# Nanobody variants against a Hamadaea STAS domain protein

An arginine stood out at this site on a STAS domain-containing protein from Hamadaea, placing a positive charge on a helix beside a patch of methionine, valine and leucine side chains. Every structure and binding outcome described here was computed, and none was measured in an experiment.

Target: MTPSDFEAWSVAGPDGEVTVFLRGELDLSAGGRARQALLGAITRGGGHLIVDVSNLAFIDATGVRDLMTAQLAAEAAGQPMRVIGAQGIVATVLRLLQFVDDADASSVPPQPPARRRGSS

Starting nanobody (VHH): EVQLVESGGGLVQPGGSLRLSCVGSGRTLSDYSLGWYRQAPGQEPEFLARIFANGFTNYADSVKGRFTISRDLAKSTVYLQMDYLKPEDTAVYYCNAVDIDTFRQAWGQGTQVTVSS

Predicted starting complex, target first:
Amino acid sequence: MTPSDFEAWSVAGPDGEVTVFLRGELDLSAGGRARQALLGAITRGGGHLIVDVSNLAFIDATGVRDLMTAQLAAEAAGQPMRVIGAQGIVATVLRLLQFVDDADASSVPPQPPARRRGSS
Amino acid sequence: EVQLVESGGGLVQPGGSLRLSCVGSGRTLSDYSLGWYRQAPGQEPEFLARIFANGFTNYADSVKGRFTISRDLAKSTVYLQMDYLKPEDTAVYYCNAVDIDTFRQAWGQGTQVTVSS
Repeated sequence: MTPSDFEAWSVAGPDGEVTVFLRGELDLSAGGRARQALLGAITRGGGHLIVDVSNLAFIDATGVRDLMTAQLAAEAAGQPMRVIGAQGIVATVLRLLQFVDDADASSVPPQPPARRRGSS
Repeated sequence: EVQLVESGGGLVQPGGSLRLSCVGSGRTLSDYSLGWYRQAPGQEPEFLARIFANGFTNYADSVKGRFTISRDLAKSTVYLQMDYLKPEDTAVYYCNAVDIDTFRQAWGQGTQVTVSS
């Protein structure tokens, strides 16, 4: 089976903002291209880093680690990183790990087990 | 499966501090994203802080600057240092672990924190 195509590119915005777009499946087959695009955007920075994942169909542990690397680098550079547009399974994973605050209204945050109560 | 046990909750005056601990057993914590949540009676659970396997931390805006998550992997423990506590911080505090390879979760039993004069 042919691996899915993965693309990452960036667009400069106002006030030093850079948006990095990720498309396809973000896993090992992406070959580090997401990480390279994200880190490159940080070195060009001055403003916010926006990561648009609206066209991302899938993410696994490798992809999560790429985002973690970028977040740490962005924090070290003093450049807030924000992930937007998550859908489907990507939204579920990113919400679970608190990568997104309000990217979409579709995911429910993790819920602790109900506490056991004594009966009256 | 990792098993989590919280401790360190209690009664504290406004402006005070507490340090919560969460000890993991059954598996090492090195491959887990580790977090703290709280739930007050009649409220939805609230995310507070998370520390990723690579050391990155993320905080809810409501606690940023007052709460600090940290971990000691050798002791299989994650901590939440809570400073400048307010009555609205009163809740049961839960430790959470997410296996970043499988996205499966584990929760502790919770520890009560009460902030009252």

Numbering runs sequentially along each chain and follows no antibody scheme. In the starting design, CDR3 met that arginine, target R65, and the helical residues V64, V93, L96 and L97. CDR2 lay along target M68, Q71 and L72 and reached the loop at Q98 and F99, while the framework covered the proline-rich stretch from P110 to P113. Each variant was built on the running best and compared with it.

## 1. Q105V

Binder Q105, in CDR3, rested against target L96. With valine there, the variant scored below the starting design and was dropped. The model found no reliable pose. Valine is more hydrophobic but shorter, so it may have lacked the reach.

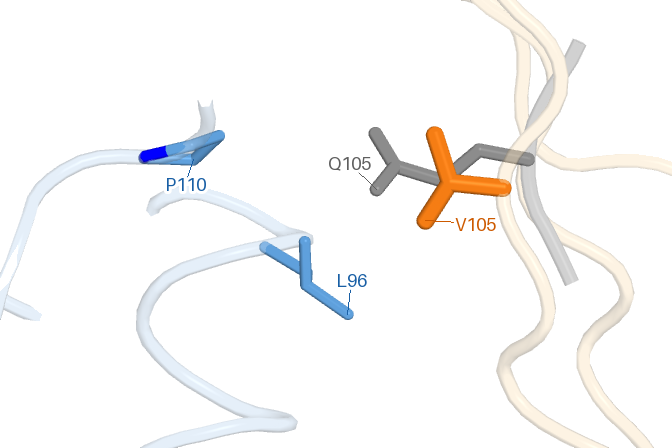
Q105V near target L96 and P110, with the old side chain gray, the new one orange and target residues blue. Dashes in these pictures mark polar contacts in a single prediction; only those that persist from model to model count as bonds in the text.

## 2. S33D/T57Y

Binder S33 in CDR1 grazed target L97, and T57 in CDR2 had no consistent partner. The pair of swaps left the design far less likely to bind, by the model. Its placement became uncertain. A carboxylate beside a leucine could be costly, but the tyrosine's share could not be separated.

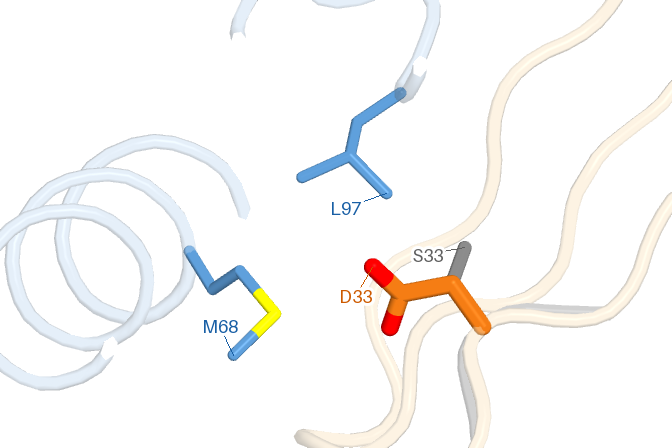
S33D near target M68 and L97, with the variant laid onto the earlier design's pose.

## 3. N54F

In CDR2, binder N54 touched target M68 and hydrogen-bonded to its backbone. Phenylalanine scored below the running best. No dependable pose emerged, perhaps because the ring could not replace that hydrogen bond.

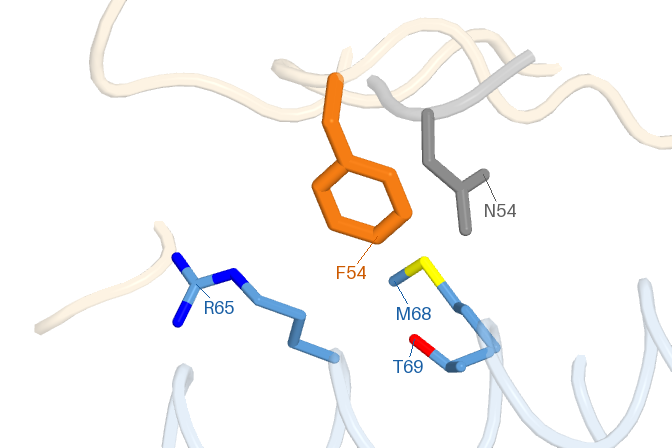
N54F beside target R65, M68 and T69.

## 4. N58K

Binder N58, also in CDR2, hydrogen-bonded to the backbone of target Q98. The lysine variant scored above the starting design and became the running best. K58 kept the bond, lay against Q98 and formed a salt bridge with target D101, while binder Y37 gained a hydrogen bond to Q98. A longer, positively charged donor seemed to suit this loop.

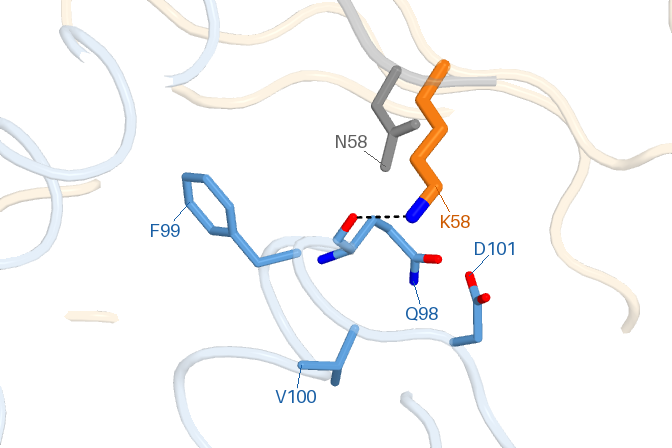
N58K with target Q98, F99, V100 and D101.

## 5. K58A

This swap cut binder K58, which held target Q98 and D101, back to a methyl group. By the model, binding became much less likely, so lysine stayed. The complex could not be placed with confidence. Alanine probably lost the link to the Q98 backbone that asparagine and lysine had both supplied.

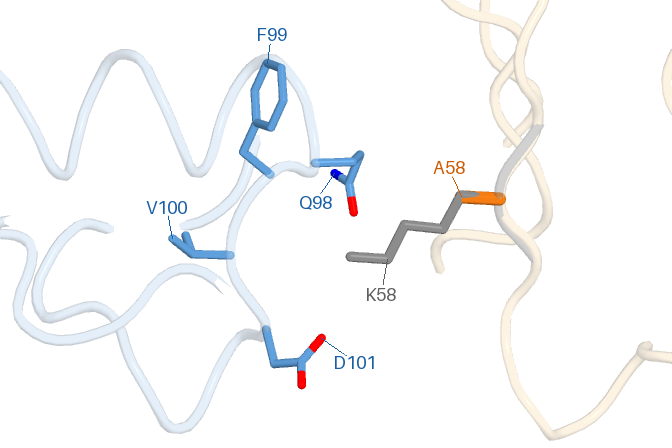
K58A near target Q98 to D101, with the variant superimposed on the earlier design's pose.

## 6. D101Y

The binder's own D101, in CDR3, formed a salt bridge with target R65. Tyrosine scored far below the running best and gave no trustworthy pose. Removing the arginine's counter-charge was the likely cause, though the added bulk may have contributed.

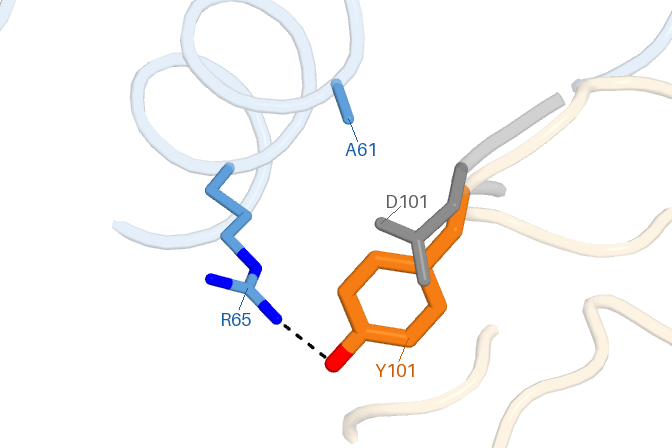
Binder D101Y facing target A61 and R65.

## 7. A53P

Binder A53 in CDR2 only brushed target M68. Proline made the design more likely to bind, by the model, and joined K58 in the running best. P53 sat against M68, and neighboring binder F52 traded contact with target Q71 for L97. The ring added nonpolar surface and may also have steadied the loop.

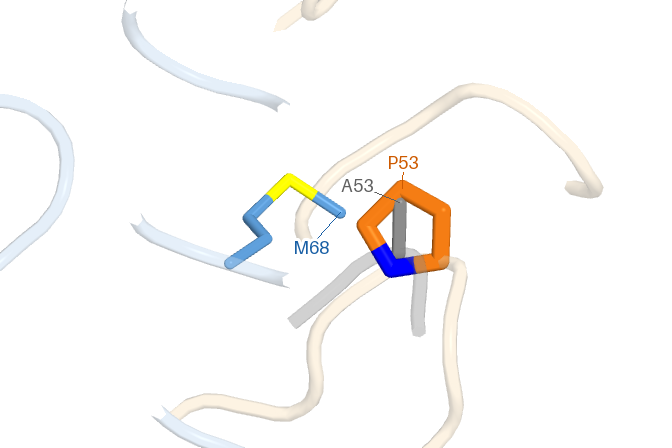
A53P beside target M68.

## 8. S33K/I100V

Binder S33 lay at the edge of target L97, while I100 in CDR3 nestled against V64, R65 and L97. Together the swaps scored far below the running best, and the pose was unresolved. Either a charge near the hydrophobic patch or a smaller residue filling it could have been responsible.

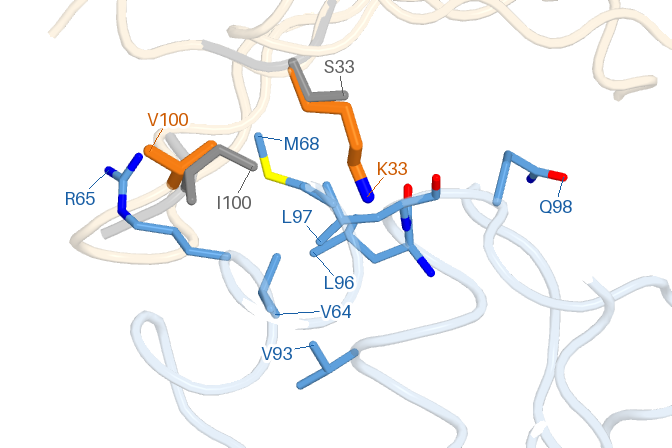
I100V and S33K near target V64, R65, M68 and L97, with the variant laid onto the earlier design's pose.

## 9. V98S

Binder V98 in CDR3 covered target L96 and L97. The serine variant was far less likely to bind, by the model. S98 hardly reached either leucine, suggesting that a small polar side chain offered them too little nonpolar surface.

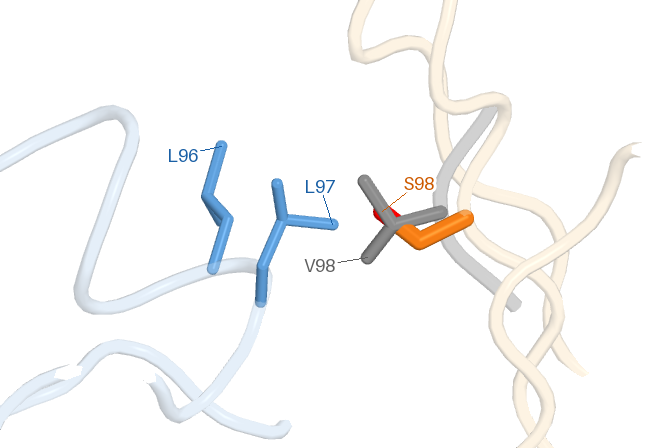
V98S opposite target L96 and L97.

## 10. I100M/F103V

Both swaps fell in CDR3, where binder I100 met target V64, R65 and L97, and F103 met D60, V64 and V93. The variant scored well below the running best, a large loss, with no settled pose. Both replacements were hydrophobic, so shape and size probably mattered, although neither swap was isolated.

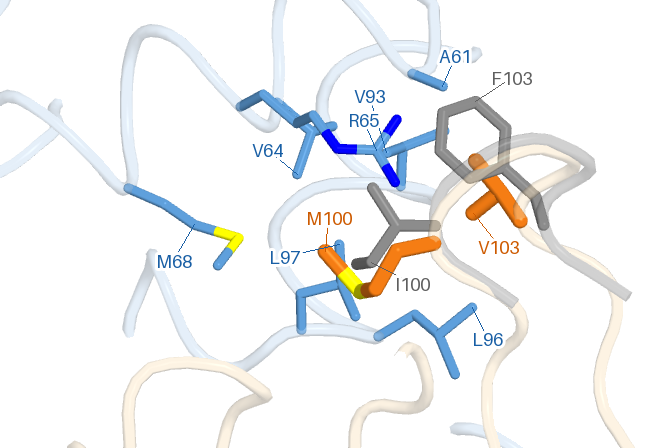
I100M and F103V near target V64, R65, V93 and L97.

## 11. I100Y

Here tyrosine alone replaced binder I100, the residue against target V64, R65 and L97. The model rated binding far less likely and offered no reliable arrangement. A long aromatic side chain seemed a poor match for the space isoleucine had occupied.

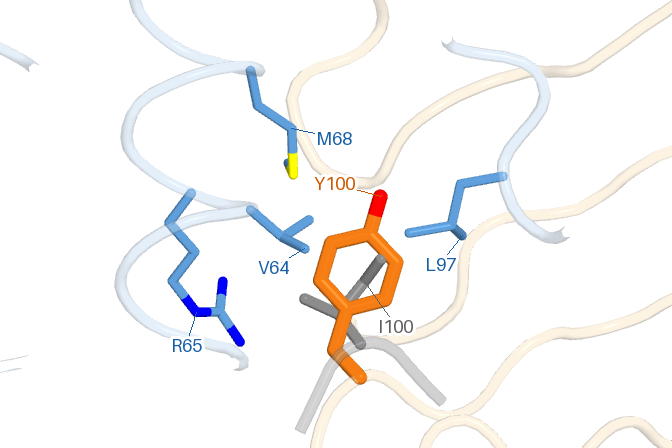
I100Y near target V64, R65, M68 and L97, with the variant superimposed on the earlier design's pose.

## 12. K58R

In the running best, binder K58 touched target Q98 and bonded to its backbone, though its salt bridge was no longer evident. Arginine scored about level, and lysine was retained. R58 kept the backbone bond and paired with target D101, while binder R50 lost contact with Q98. Either long, basic donor apparently served.

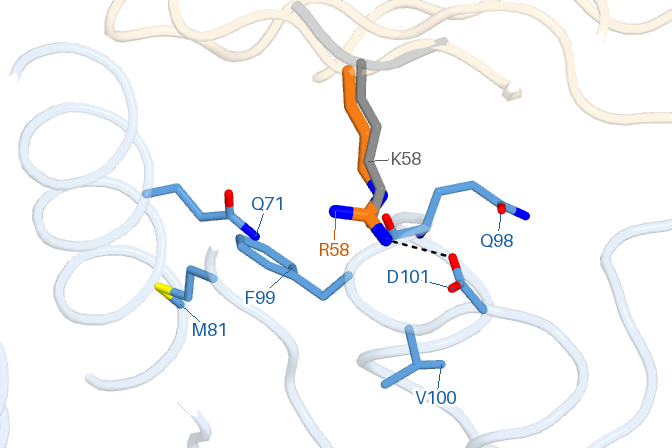
K58R with target Q71, M81 and Q98 to D101.

## 13. F52V/F56L

Two CDR2 rings were replaced: binder F52, against target M68, L97 and F99, and F56, against Q71, L72 and E75. This variant scored below the running best. V52 kept only M68, and L56 kept Q71 and L72. Binder Y37 and N54 also lost packing against target P110 and M68, respectively. Thinner hydrophobic cover may explain the decline, but it could not be assigned to one swap.

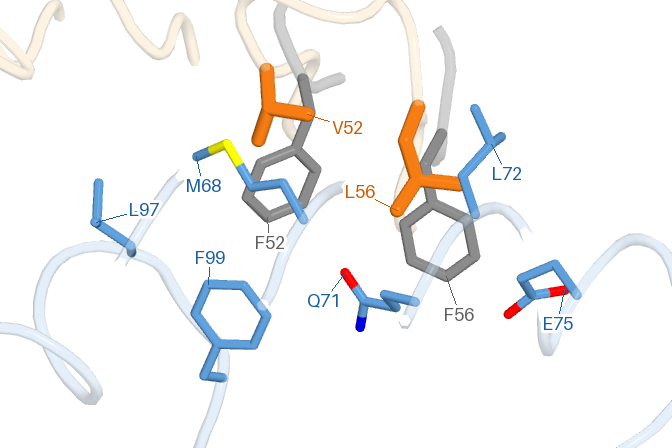
F56L and F52V near target M68, Q71, L72, L97 and F99.

## 14. F56T/I100Y

Binder F56 lay along target Q71, L72 and E75, and I100 against V64, R65 and L97. The double swap was much less likely to bind, by the model. T56 scarcely met the helix. Y100 touched target V64, M68 and L97, and binder D101 lost its salt bridge to R65. Binder R50 exchanged packing for a hydrogen bond at target Q98. Since I100Y had caused a large drop alone, it may have accounted for this one.

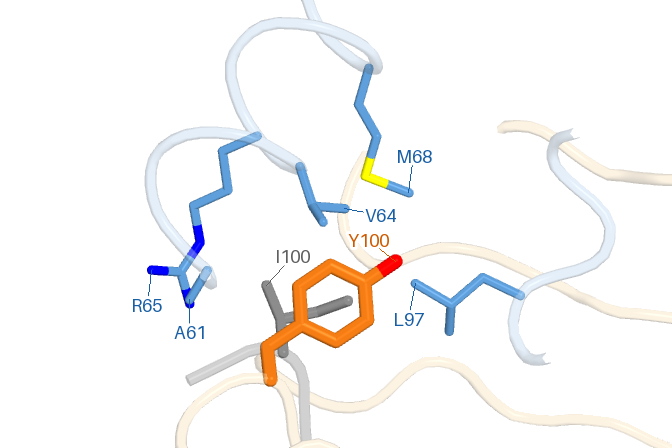
I100Y among target A61, V64, R65, M68 and L97.

## 15. N54K

Binder N54 bonded to the backbone of target M68 and touched M68 and L72. Lysine scored below the running best. K54 kept only L72, and the interface rearranged: binder K58 bonded to target Q71 in place of the Q98 backbone, F56 gained M68 and F99, and I100 left V64 and R65. Taken with N54F, this suggested that the short amide helped position CDR2.

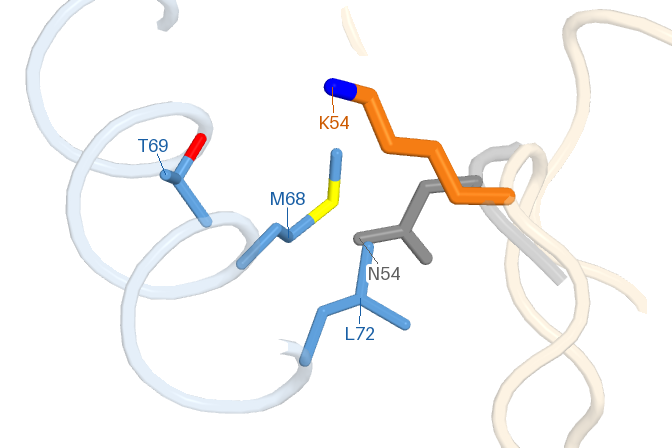
N54K beside target M68, T69 and L72.

## 16. F56N/F103L

Binder F56 contacted target Q71, L72 and E75, and F103 contacted D60, V64 and V93. The model saw about the same chance of binding, so the running best stood. N56 hydrogen-bonded to Q71 and touched L72, whereas L103 kept only V93. Binder R50 gained a bond to target Q98, and framework V92 and Y94 reached target R115. These gains may have offset the lost packing, which included binder N54 against target M68.

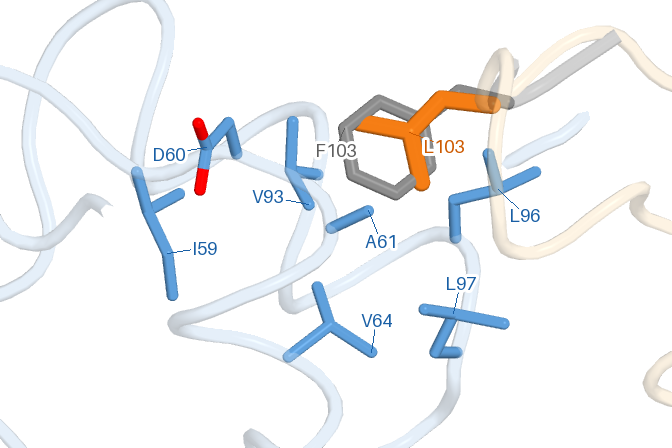
F103L near target D60, V64, V93 and L97.

## 17. D31N/F56L

Binder D31 in CDR1 had no regular target partner, and F56 lay against target Q71, L72 and E75. The variant scored far above the running best and replaced it. N31 hydrogen-bonded to target R65, and L56 kept Q71 and L72 while exchanging E75 for F99. Binder K58 added a bond to Q71 and contact with F99, and F103 reached target L97.

Leucine may have let CDR2 settle closer, but neither swap was tested alone. The contacts did not explain why a neutral amide engaged the arginine when aspartate had not. Because F56L had also appeared in variant 13, F52V became the likelier cause of that decline.

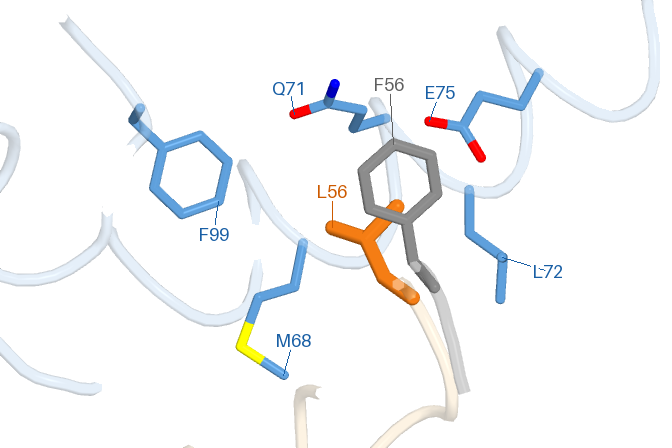
F56L with target M68, Q71, L72, E75 and F99.

## 18. V98T

Threonine replaced binder V98, which spanned target L96 and L97. The score was essentially unchanged, and valine stayed. T98 held L97 alone. Unlike serine, threonine retained valine's branched shape and one methyl group, which was apparently enough.

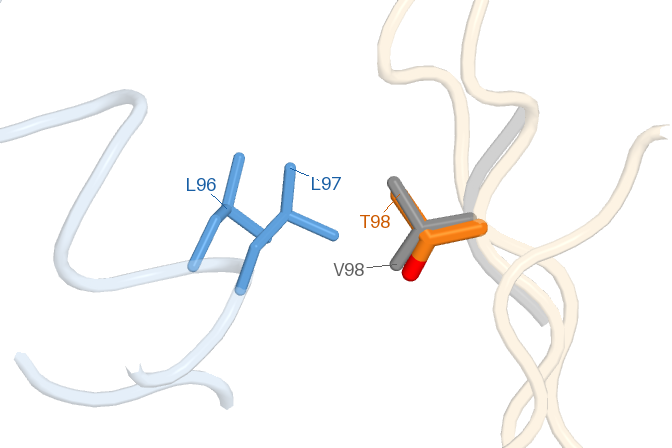
V98T opposite target L96 and L97.

## 19. S33Y

Binder S33 made only glancing contact with target L97. With tyrosine, the design was less likely to bind, by the model, and was set aside. Y33 reached target V64, M68 and L97, and binder E44 and R50 gained bonds to target Q111 and the L96 backbone, respectively. However, binder N31 lost its bond to R65, and I100 lost V64 and R65. The ring probably displaced better-fitting neighbors.

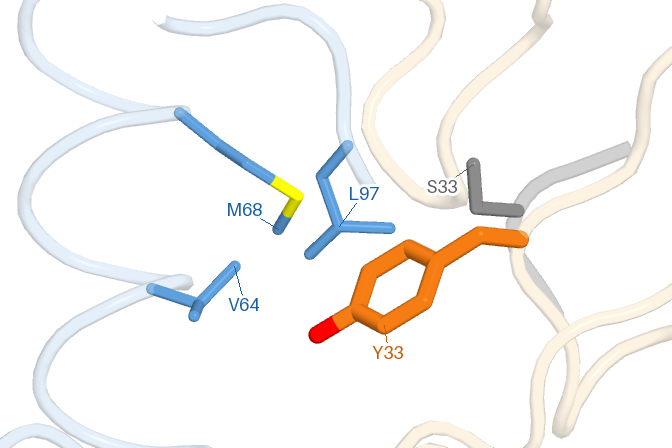
S33Y against target V64, M68 and L97.

## The final design

The overall best was variant 17, carrying D31N/A53P/F56L/N58K. It scored far above the starting design, and its predicted interface was confident.

Final sequence: EVQLVESGGGLVQPGGSLRLSCVGSGRTLSNYSLGWYRQAPGQEPEFLARIFPNGLTKYADSVKGRFTISRDLAKSTVYLQMDYLKPEDTAVYYCNAVDIDTFRQAWGQGTQVTVSS

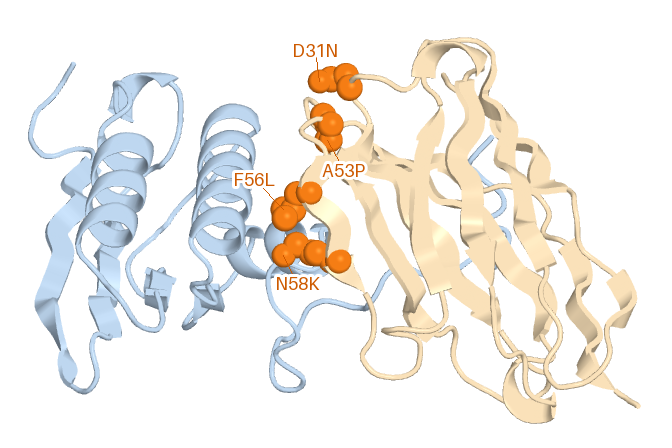
The whole final complex, with the target pale blue, the binder pale orange and side chains that differ from the start as orange spheres.

## What the target wanted

The predictions favored close-fitting hydrophobic cover over target V64, M68, V93, L96, L97 and F99. On the binder, that meant isoleucine at 100, a branched valine or threonine at 98, proline at 53 and probably phenylalanine at 52. F103 and L56 completed the cover, although a variant with leucine at 103 and asparagine at 56 held level.

Around this patch, the model preferred specific polar partners. Target R65 paired with binder D101 and, in the best design, N31. The M68 backbone took a hydrogen bond from binder N54, and the Q98 loop suited lysine or arginine at binder 58. Binder Q105 did better than valine beside target L96, while framework Y37, P45, Y94 and W107 covered the proline-rich stretch without being varied.

The predictions argued against tyrosine at binder 33, 100 or 101, serine at 98, alanine at 58, and phenylalanine or lysine at 54. Charges at 33 were also suspect, though tested only alongside other swaps. Above all, they disfavored added bulk that gained contacts at the expense of those around target R65.